Engineer: A tryptophan sits among the helical residues of this site on our target, a LytTR family transcriptional regulator from Chitinophagaceae. The binder is a nanobody, numbered sequentially rather than by an antibody scheme.

Target sequence: MIEYVENLKKHTRILVQKGIETLALKLEDVVLFYTQNRVVFVLDKEDHRYIYNKSLSELEEELDPHEFFRVNRQYILHIDAIKSFKPYERGKLQIRLNVENNSHTIVVSQHTAPVFKKWICTA

Starting nanobody: QVQLQESGGGLVQAGGSLRLSCAVSGITSGIDIMYWYRQAPGKQRELVAIITRGGFTVYADSAKGRFTISRDNTKNTVYLQMDNLKPEDTAVYYCNALRDGDSYWGQGTQVTVSS

Predicted complex (target, then binder):
Amino acid sequence: MIEYVENLKKHTRILVQKGIETLALKLEDVVLFYTQNRVVFVLDKEDHRYIYNKSLSELEEELDPHEFFRVNRQYILHIDAIKSFKPYERGKLQIRLNVENNSHTIVVSQHTAPVFKKWICTA
Amino acid sequence: QVQLQESGGGLVQAGGSLRLSCAVSGITSGIDIMYWYRQAPGKQRELVAIITRGGFTVYADSAKGRFTISRDNTKNTVYLQMDNLKPEDTAVYYCNALRDGDSYWGQGTQVTVSS
């Protein structure tokens, strides 16, 4: 039996900070969320960076799991942001993003790699 | 120290239902991915279901349509609802948790399905 989980609220935007301003950023424009120095940042398709006021764990629970995946402690990726991935060290994966100036090194752990592969194929 | 405790196993007649629970304690940051496995006598342990913190689920073919994995992140507890049970579902069921690259196992709970 498939459990029917009705999505009581499907978010199309999130509130993010840019300086003193709060903006409603479309989730379809998000490339990734990442944490650095205990701050959560949001990167959009135009390489703009914003601050988000919740943890990645809280954000993970609110996002559509078919569009976003938490690949490690530091990163949540939008599925369309993933260009490719390759084997990396013992059982890990290294992700290549759909961005021109990528400064992010994104590694999927050995234990997460199988779930990530399933997610890519079924999301 | 992280501890996993399964409960909810027991003896049930074929066609019946059971709900397994796995409570996780000894952590502060929650669990990334939760799994259910099972092992029948004389067989290798097999995956039954997976759930991520965000709610993405994966089921083994043997579980699809009959079993449902869910989790309550506020309680750090994962559940396995098992419906329309069959004698071949008889096994020890184990929960497994992944946190920050480390894997933790429970002691298992026996499920016995009689015909």
């Amino acid at each position: 039996m498939i459990e029917y989980v009705e999505n009581l609220k499907k978010h199309t935007r999130i509130l993010v900070q840019k300086g003193i301003e709060t903006l409603a950023l479309k989730l379809e424009d998000v490339v990734l969320f990442y944490t650095q120095n205990r701050v959560v940042f949001v990167l959009d398709k135009e390489d703009h960076r914003y601050i988000y006021n919740k943890s990645l764990s809280e954000l993970e629970e609110e996002l559509d799991p078919h569009e976003f995946f938490r690949v490690n402690r530091q990163y949540i990726l939008h599925i369309d942001a993933i260009k490719s991935f390759k084997p990396y060290e013992r059982g890990k994966l290294q992700i290549r993003l759909n961005v021109e100036n990528n400064s992010h090194t994104i590694v999927v752990s050995q234990h997460t790699a199988p779930v990530f592969k399933k997610w890519i194929c079924t999301a | 120290q992280v501890q996993l405790q399964e409960s909810g196993g027991g003896l049930v007649q074929a066609g019946g239902s059971l709900r397994l629970s796995c409570a996780v304690s000894g952590i502060t940051s929650g669990i990334d991915i939760m799994y259910w496995y099972r092992q029948a006598p004389g067989k290798q342990r097999e995956l039954v279901a997976i759930i991520t913190r965000g709610g993405f689920t994966v089921y083994a073919d043997s579980a699809k349509g009959r079993f449902t994995i869910s989790r309550d992140n506020t309680k750090n507890t994962v559940y396995l609802q098992m419906d329309n049970l069959k004698p071949e579902d008889t096994a020890v069921y184990y929960c497994n948790a992944l946190r920050d690259g480390d894997s933790y196992w429970g002691q298992g709970t026996q499920v016995t399905v009689s015909s």

Analyst: That is the target's W119. The nanobody's F56 lies against it and K118, while I33 and I50 meet target V115. Its R53 forms a salt bridge with target E60, and its L98 rests on target H111. All structures and binding changes here are computed predictions, not observations.

Engineer: What is your best estimate: does G55W strengthen, weaken or preserve binding?

Analyst: Strengthens, by this estimate. In CDR2, the glycine only grazes target P65, whereas the tryptophan hydrogen-bonds to the backbone of target E61. That extra anchor plausibly explains the gain, and this mutant becomes the baseline.

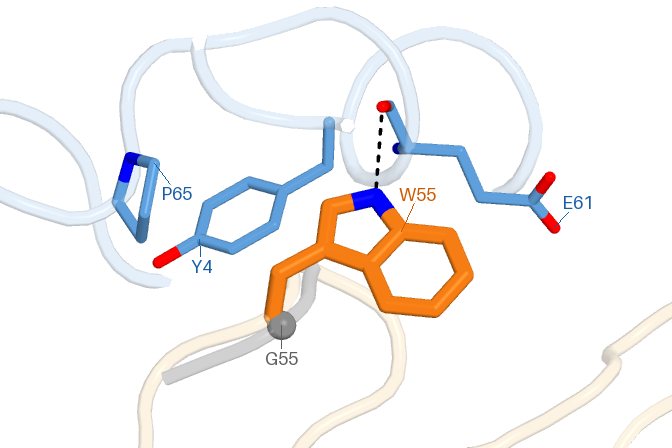
G55W beside target Y4, E61 and P65, with the old side chain gray, the new one orange and target residues blue. The close-ups each come from a single predicted structure, whose polar contacts are dashed; a bond that most other predictions lack is treated as absent in the text.

Engineer: Weaker or stronger with I33T?

Analyst: Weaker, the prediction says. This CDR1 isoleucine lies against target V115, but threonine keeps no steady contact, probably being too short and polar for that patch. Binder R19 gains a salt bridge to target E3 and binder N73 leaves target E61. The baseline stays.

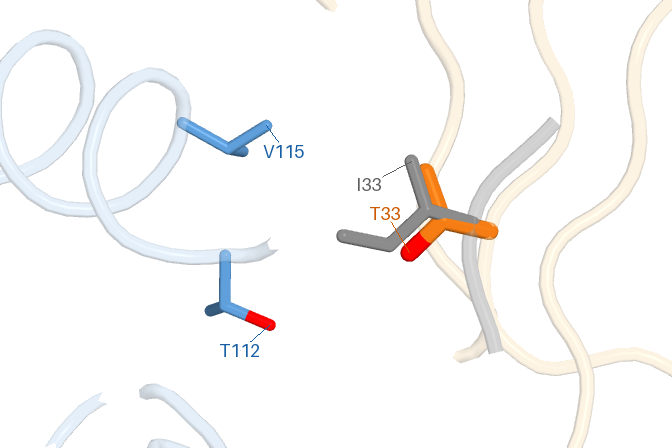
I33T with target T112 and V115.

Engineer: Is D100T deleterious to binding?

Analyst: Yes, it is predicted to be severely so. Both side chains at this CDR3 position touch target R73, yet binder R53 loses its salt bridge to target E60. The local contacts don't explain that distant change.

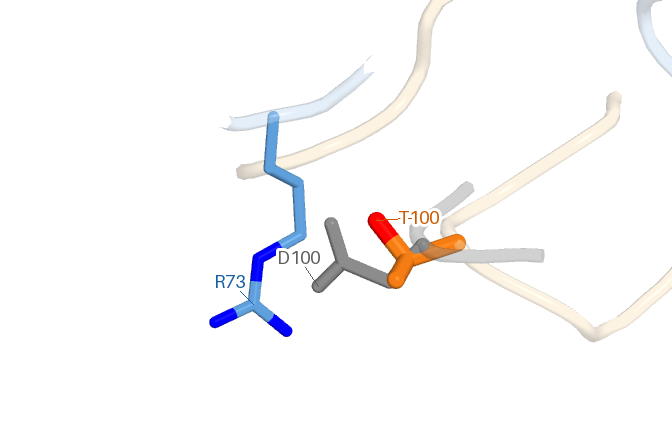
D100T beside target R73.

Engineer: What is your estimate for R53H with G54H?

Analyst: The pair greatly weakens binding, by this estimate, leaving no reliable pose. In the baseline, CDR2's R53 lies along target S57, E60 and E61, and G54 skims E60, L63 and P65. Histidine lacks arginine's reach and dependable charge, and is far bulkier than glycine, so either substitution could be responsible.

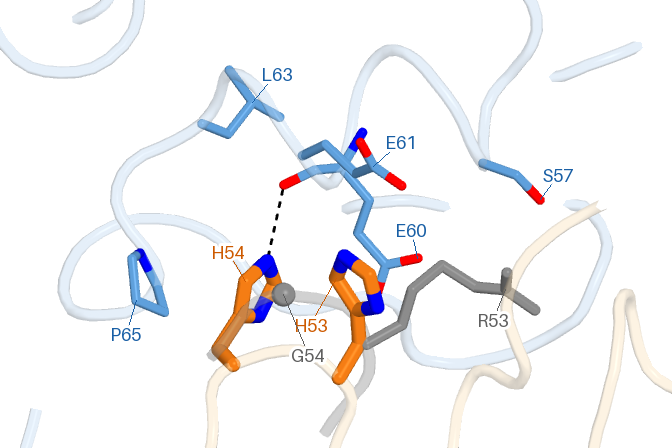
R53H and G54H with target S57, E60, E61, L63 and P65.

Engineer: Weaker or stronger with I33S and D100W?

Analyst: Weaker, as modelled. Serine, like threonine, loses target V115. The tryptophan still touches target R73 and adds a backbone hydrogen bond to it, while binder K64 comes near the like-charged target K118. The drop is milder than with D100T, so losing the aspartate's charge seems insufficient to explain that earlier result.

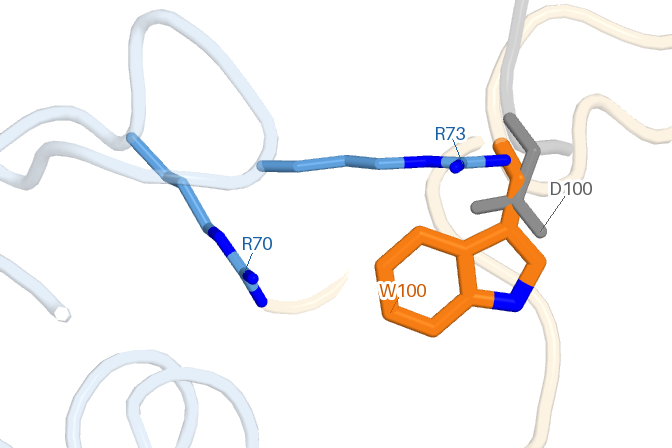
D100W beside target R70 and R73.

Engineer: Is T52S deleterious?

Analyst: Yes, strongly, in the prediction, and the binder has no convincing placement. T52 only brushes target F69 and V115, so contacts explain little. Its methyl group may help hold CDR2 in shape.

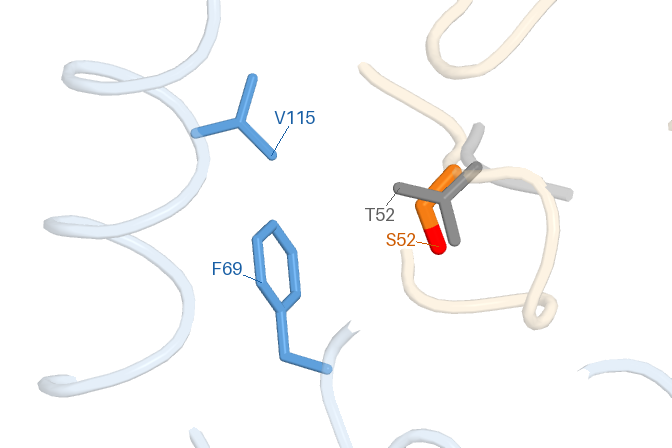
T52S with target F69 and V115.

Engineer: Does G54R strengthen, weaken or preserve binding?

Analyst: Weakens it greatly, by this estimate, with no trustworthy pose. The glycine sits just off target E60, L63 and P65. Arginine might seem to suit the nearby glutamate, but I infer that there is too little room, or that the loop needs glycine's backbone freedom.

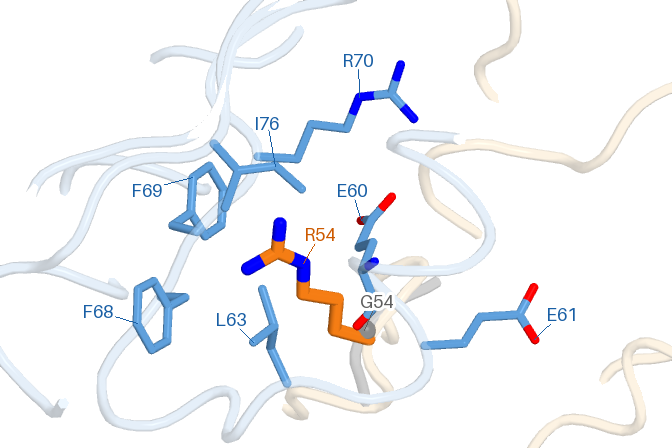
G54R overlaid on the baseline pose, near target E60, E61, L63, F69 and R70.

Engineer: Weaker or stronger with I33Y and R53H?

Analyst: Much weaker, as computed, and the pose is uncertain. The mutant replaces both the isoleucine on target V115 and the arginine paired with target E60. Tyrosine may be too large and histidine a poor charge partner, but their effects can't be separated.

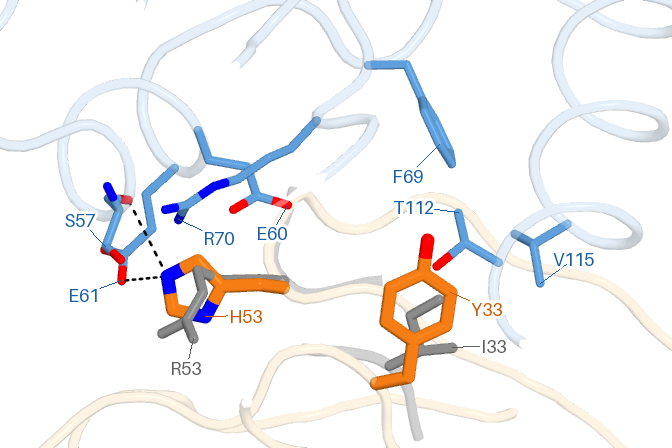
I33Y and R53H with target S57, E60, E61, R70 and V115.

Engineer: Is G101S deleterious?

Analyst: No, it is predicted to be neutral. This CDR3 glycine grazes target H111, and serine grazes both H111 and S109. A small side chain seems to fit at this edge without contributing much. The baseline keeps glycine.

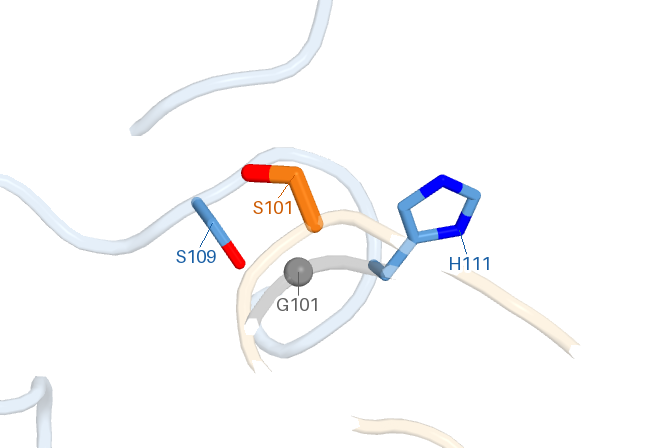
G101S beside target S109 and H111.

Engineer: Your best estimate for T57I with L98V?

Analyst: Together they strengthen binding, by this estimate, and both join the baseline. Position 57 in CDR2 has no steady contact either way, and valine in CDR3 still rests on target H111. Elsewhere, binder I33 gains target T112, and binder Y35 touches target P114 and hydrogen-bonds to the H111 backbone. Target E61 loses its hydrogen bond with W55 and its packing with binder N73. The binder may be settling differently, but neither substitution can be credited alone.

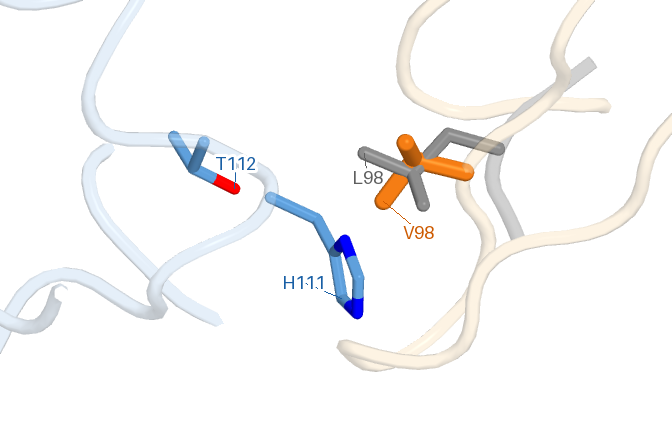
L98V with target H111 and T112.

Engineer: Weaker or stronger with I50Y and F56I?

Analyst: Far weaker, the model says, with no dependable pose. These CDR2 residues share target V115 and K118, and F56 also reaches H66 and W119. Enlarging one while removing the other's flat ring could spoil a close hydrophobic fit.

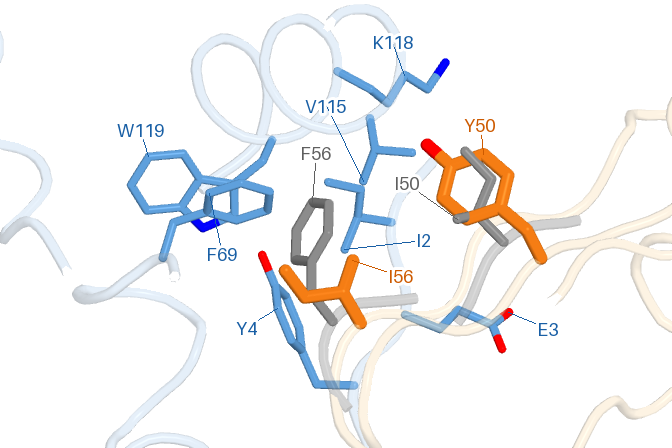
I50Y and F56I with target F69, V115, K118 and W119.

Engineer: Is G54W with F56N deleterious?

Analyst: Yes, severely by prediction, and no pose is credible. Tryptophan adds bulk where glycine skims target E60 and P65, while asparagine puts a small polar group in place of the ring against target W119. Either could hurt.

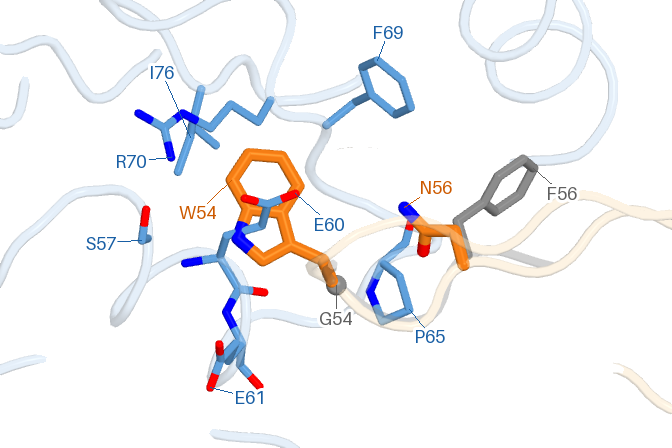
G54W and F56N overlaid on the baseline pose, near target E60, E61, P65 and F69.

Engineer: Do R53W and G101R strengthen, weaken or preserve binding?

Analyst: They weaken it greatly, by this estimate, and the binder adopts a different pose. W53 lies on target G19, with the bridge to E60 gone. R101 leaves the S109 and H111 edge for a salt bridge and backbone hydrogen bond with target D47, while pressing against the like-charged R49. These new contacts apparently don't make up for the original site.

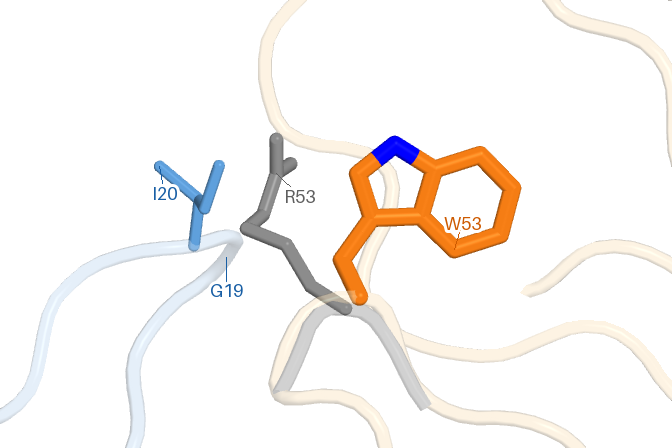
R53W near target G19 and I20, with the old binder laid onto the mutant's pose.

Engineer: Weaker or stronger with F56Y and S103A?

Analyst: Neither, as predicted. Tyrosine keeps target H66, V115 and W119, and hydrogen-bonds to T122 and the backbones of K118 and W119. In CDR3, alanine touches target H111 just as serine does. The new bonds bring no net gain, perhaps because they only replace bonds to water. The baseline is unchanged.

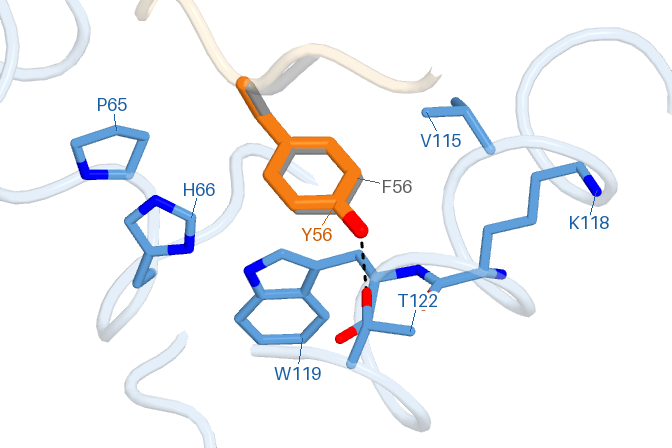
F56Y with target H66, V115, K118, W119 and T122.

Engineer: Is V58L with V98D deleterious?

Analyst: Yes, very much so in the model, which finds no reliable pose. CDR2's V58 rests against target K118, and V98 against H111. Leucine may crowd the first contact, or aspartate may be costly to bury at the second.

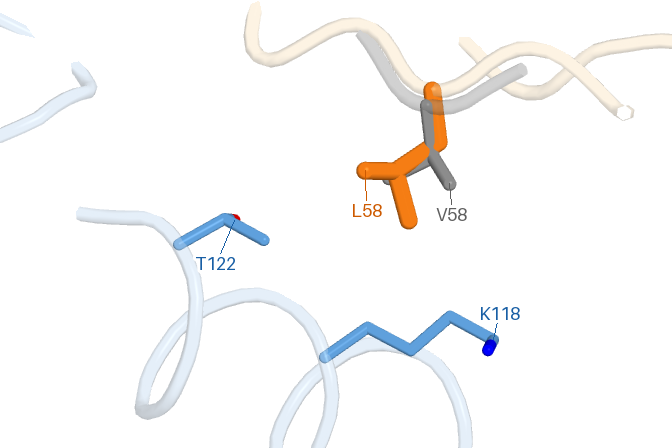
V58L with target K118 and T122.

Engineer: What do you estimate for Y35T with V98I?

Analyst: They strengthen binding, by this estimate, and both enter the baseline. Threonine in CDR1 gives up the tyrosine's contact with target P114 and its bond to the H111 backbone, while isoleucine stays on H111. Binder I33 loses target T112, but W55 regains its bond to the E61 backbone. The tyrosine's contacts thus look dispensable, though which substitution helps is unresolved.

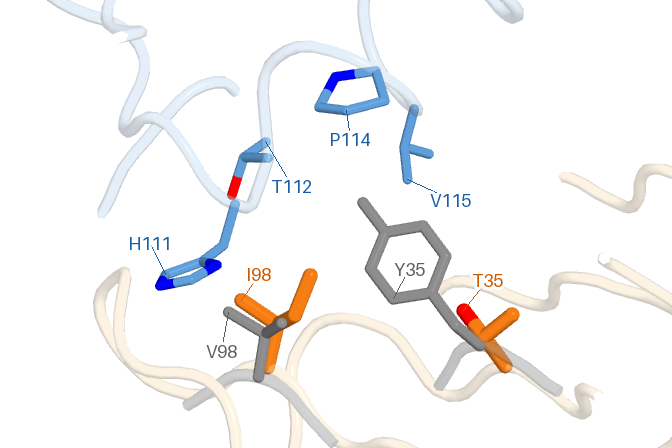
Y35T and V98I with target H111, T112, P114 and V115.

Engineer: Weaker or stronger with I98R and G101F?

Analyst: Much weaker, by prediction, with no convincing placement. A long charged chain replaces the isoleucine on target H111, and a ring replaces the glycine beside S109 and H111. Either may overfill that corner.

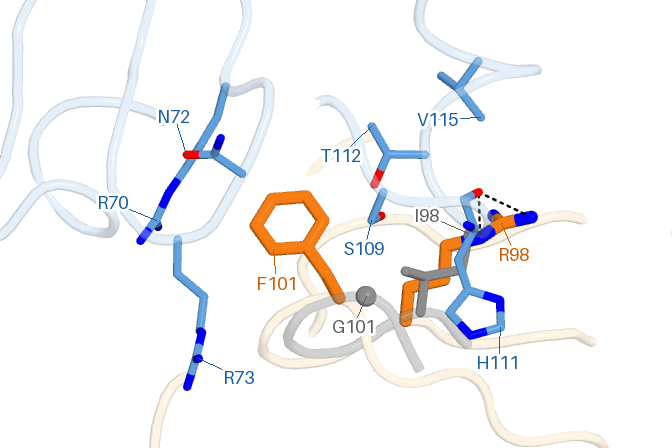
I98R and G101F with target R73, S109, H111 and T112.

Engineer: Is G54T with F56W deleterious?

Analyst: Yes, the predicted loss is large. Threonine presses on target E60 and P65, which glycine only skims. Tryptophan keeps K118 and W119 but trades V115 for P65. Binder R53 loses its packing on target S57 and E61, and W55 its backbone bond, suggesting that the added bulk displaces CDR2.

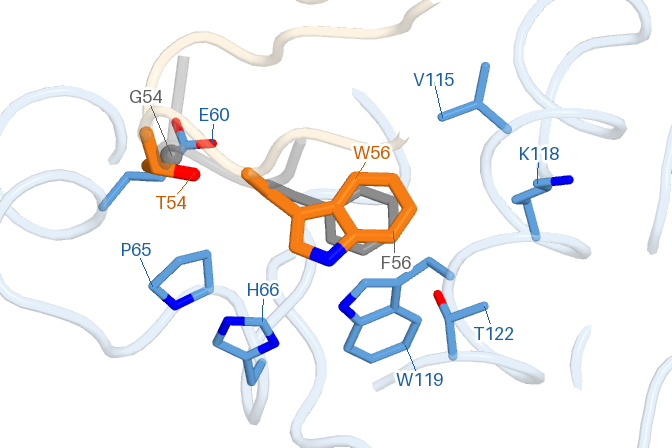
G54T and F56W with target E60, P65, V115, K118 and W119.

Engineer: Do T52N and I98P strengthen, weaken or preserve binding?

Analyst: They weaken it sharply, by this estimate, and leave the pose uncertain. Asparagine replaces the threonine near target F69 and V115, a position that already seems sensitive. Proline replaces the isoleucine on target H111 and may distort CDR3. The pair can't be disentangled.

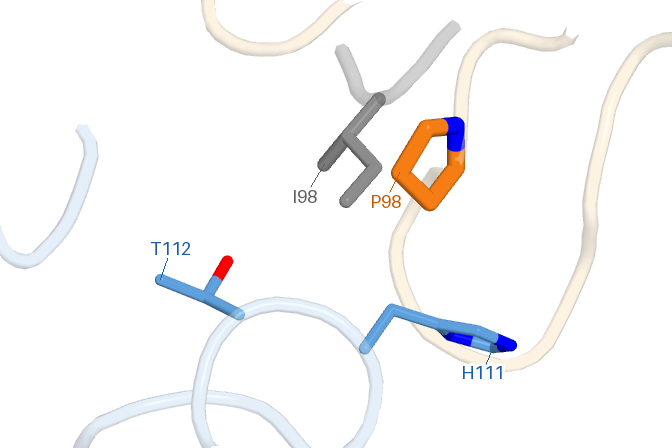
I98P with target H111 and T112.

Engineer: Which design is best overall?

Analyst: The one carrying Y35T, G55W, T57I and L98I relative to the start. It is predicted to bind far better, with a confidently modelled interface.

Its sequence: QVQLQESGGGLVQAGGSLRLSCAVSGITSGIDIMTWYRQAPGKQRELVAIITRGWFIVYADSAKGRFTISRDNTKNTVYLQMDNLKPEDTAVYYCNAIRDGDSYWGQGTQVTVSS

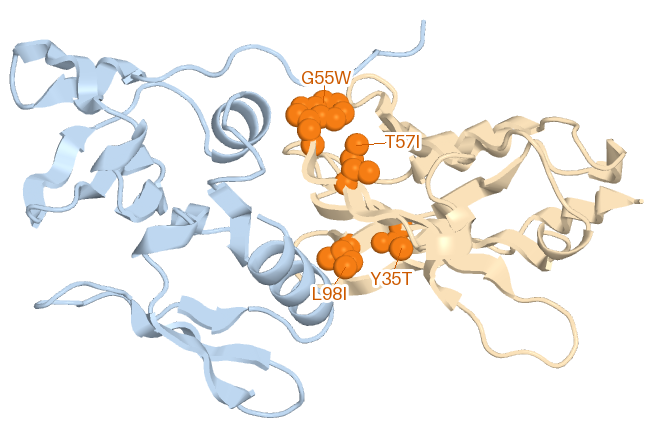
The final complex, with the target pale blue, the binder pale orange and side chains that differ from the start as orange spheres.

Engineer: What does this target want from a binder?

Analyst: The predictions favor hydrophobic cover for its V115, K118 and W119, supplied by binder I33, I50, V58 and a phenylalanine or tyrosine at 56. At target E60 and E61, they favor arginine at binder 53 for the salt bridge and tryptophan at 55, the only substitution that improves the prediction on its own. Target H111 suits a branched aliphatic residue at binder 98, with small residues at 101 and 103.

They also favor keeping binder T52, G54 and D100, although the first two make little contact. Avoid small polar residues at 33 and added bulk at 54. Replacing R53, or putting a charge or proline at 98, looks risky too, though that evidence comes only from paired substitutions.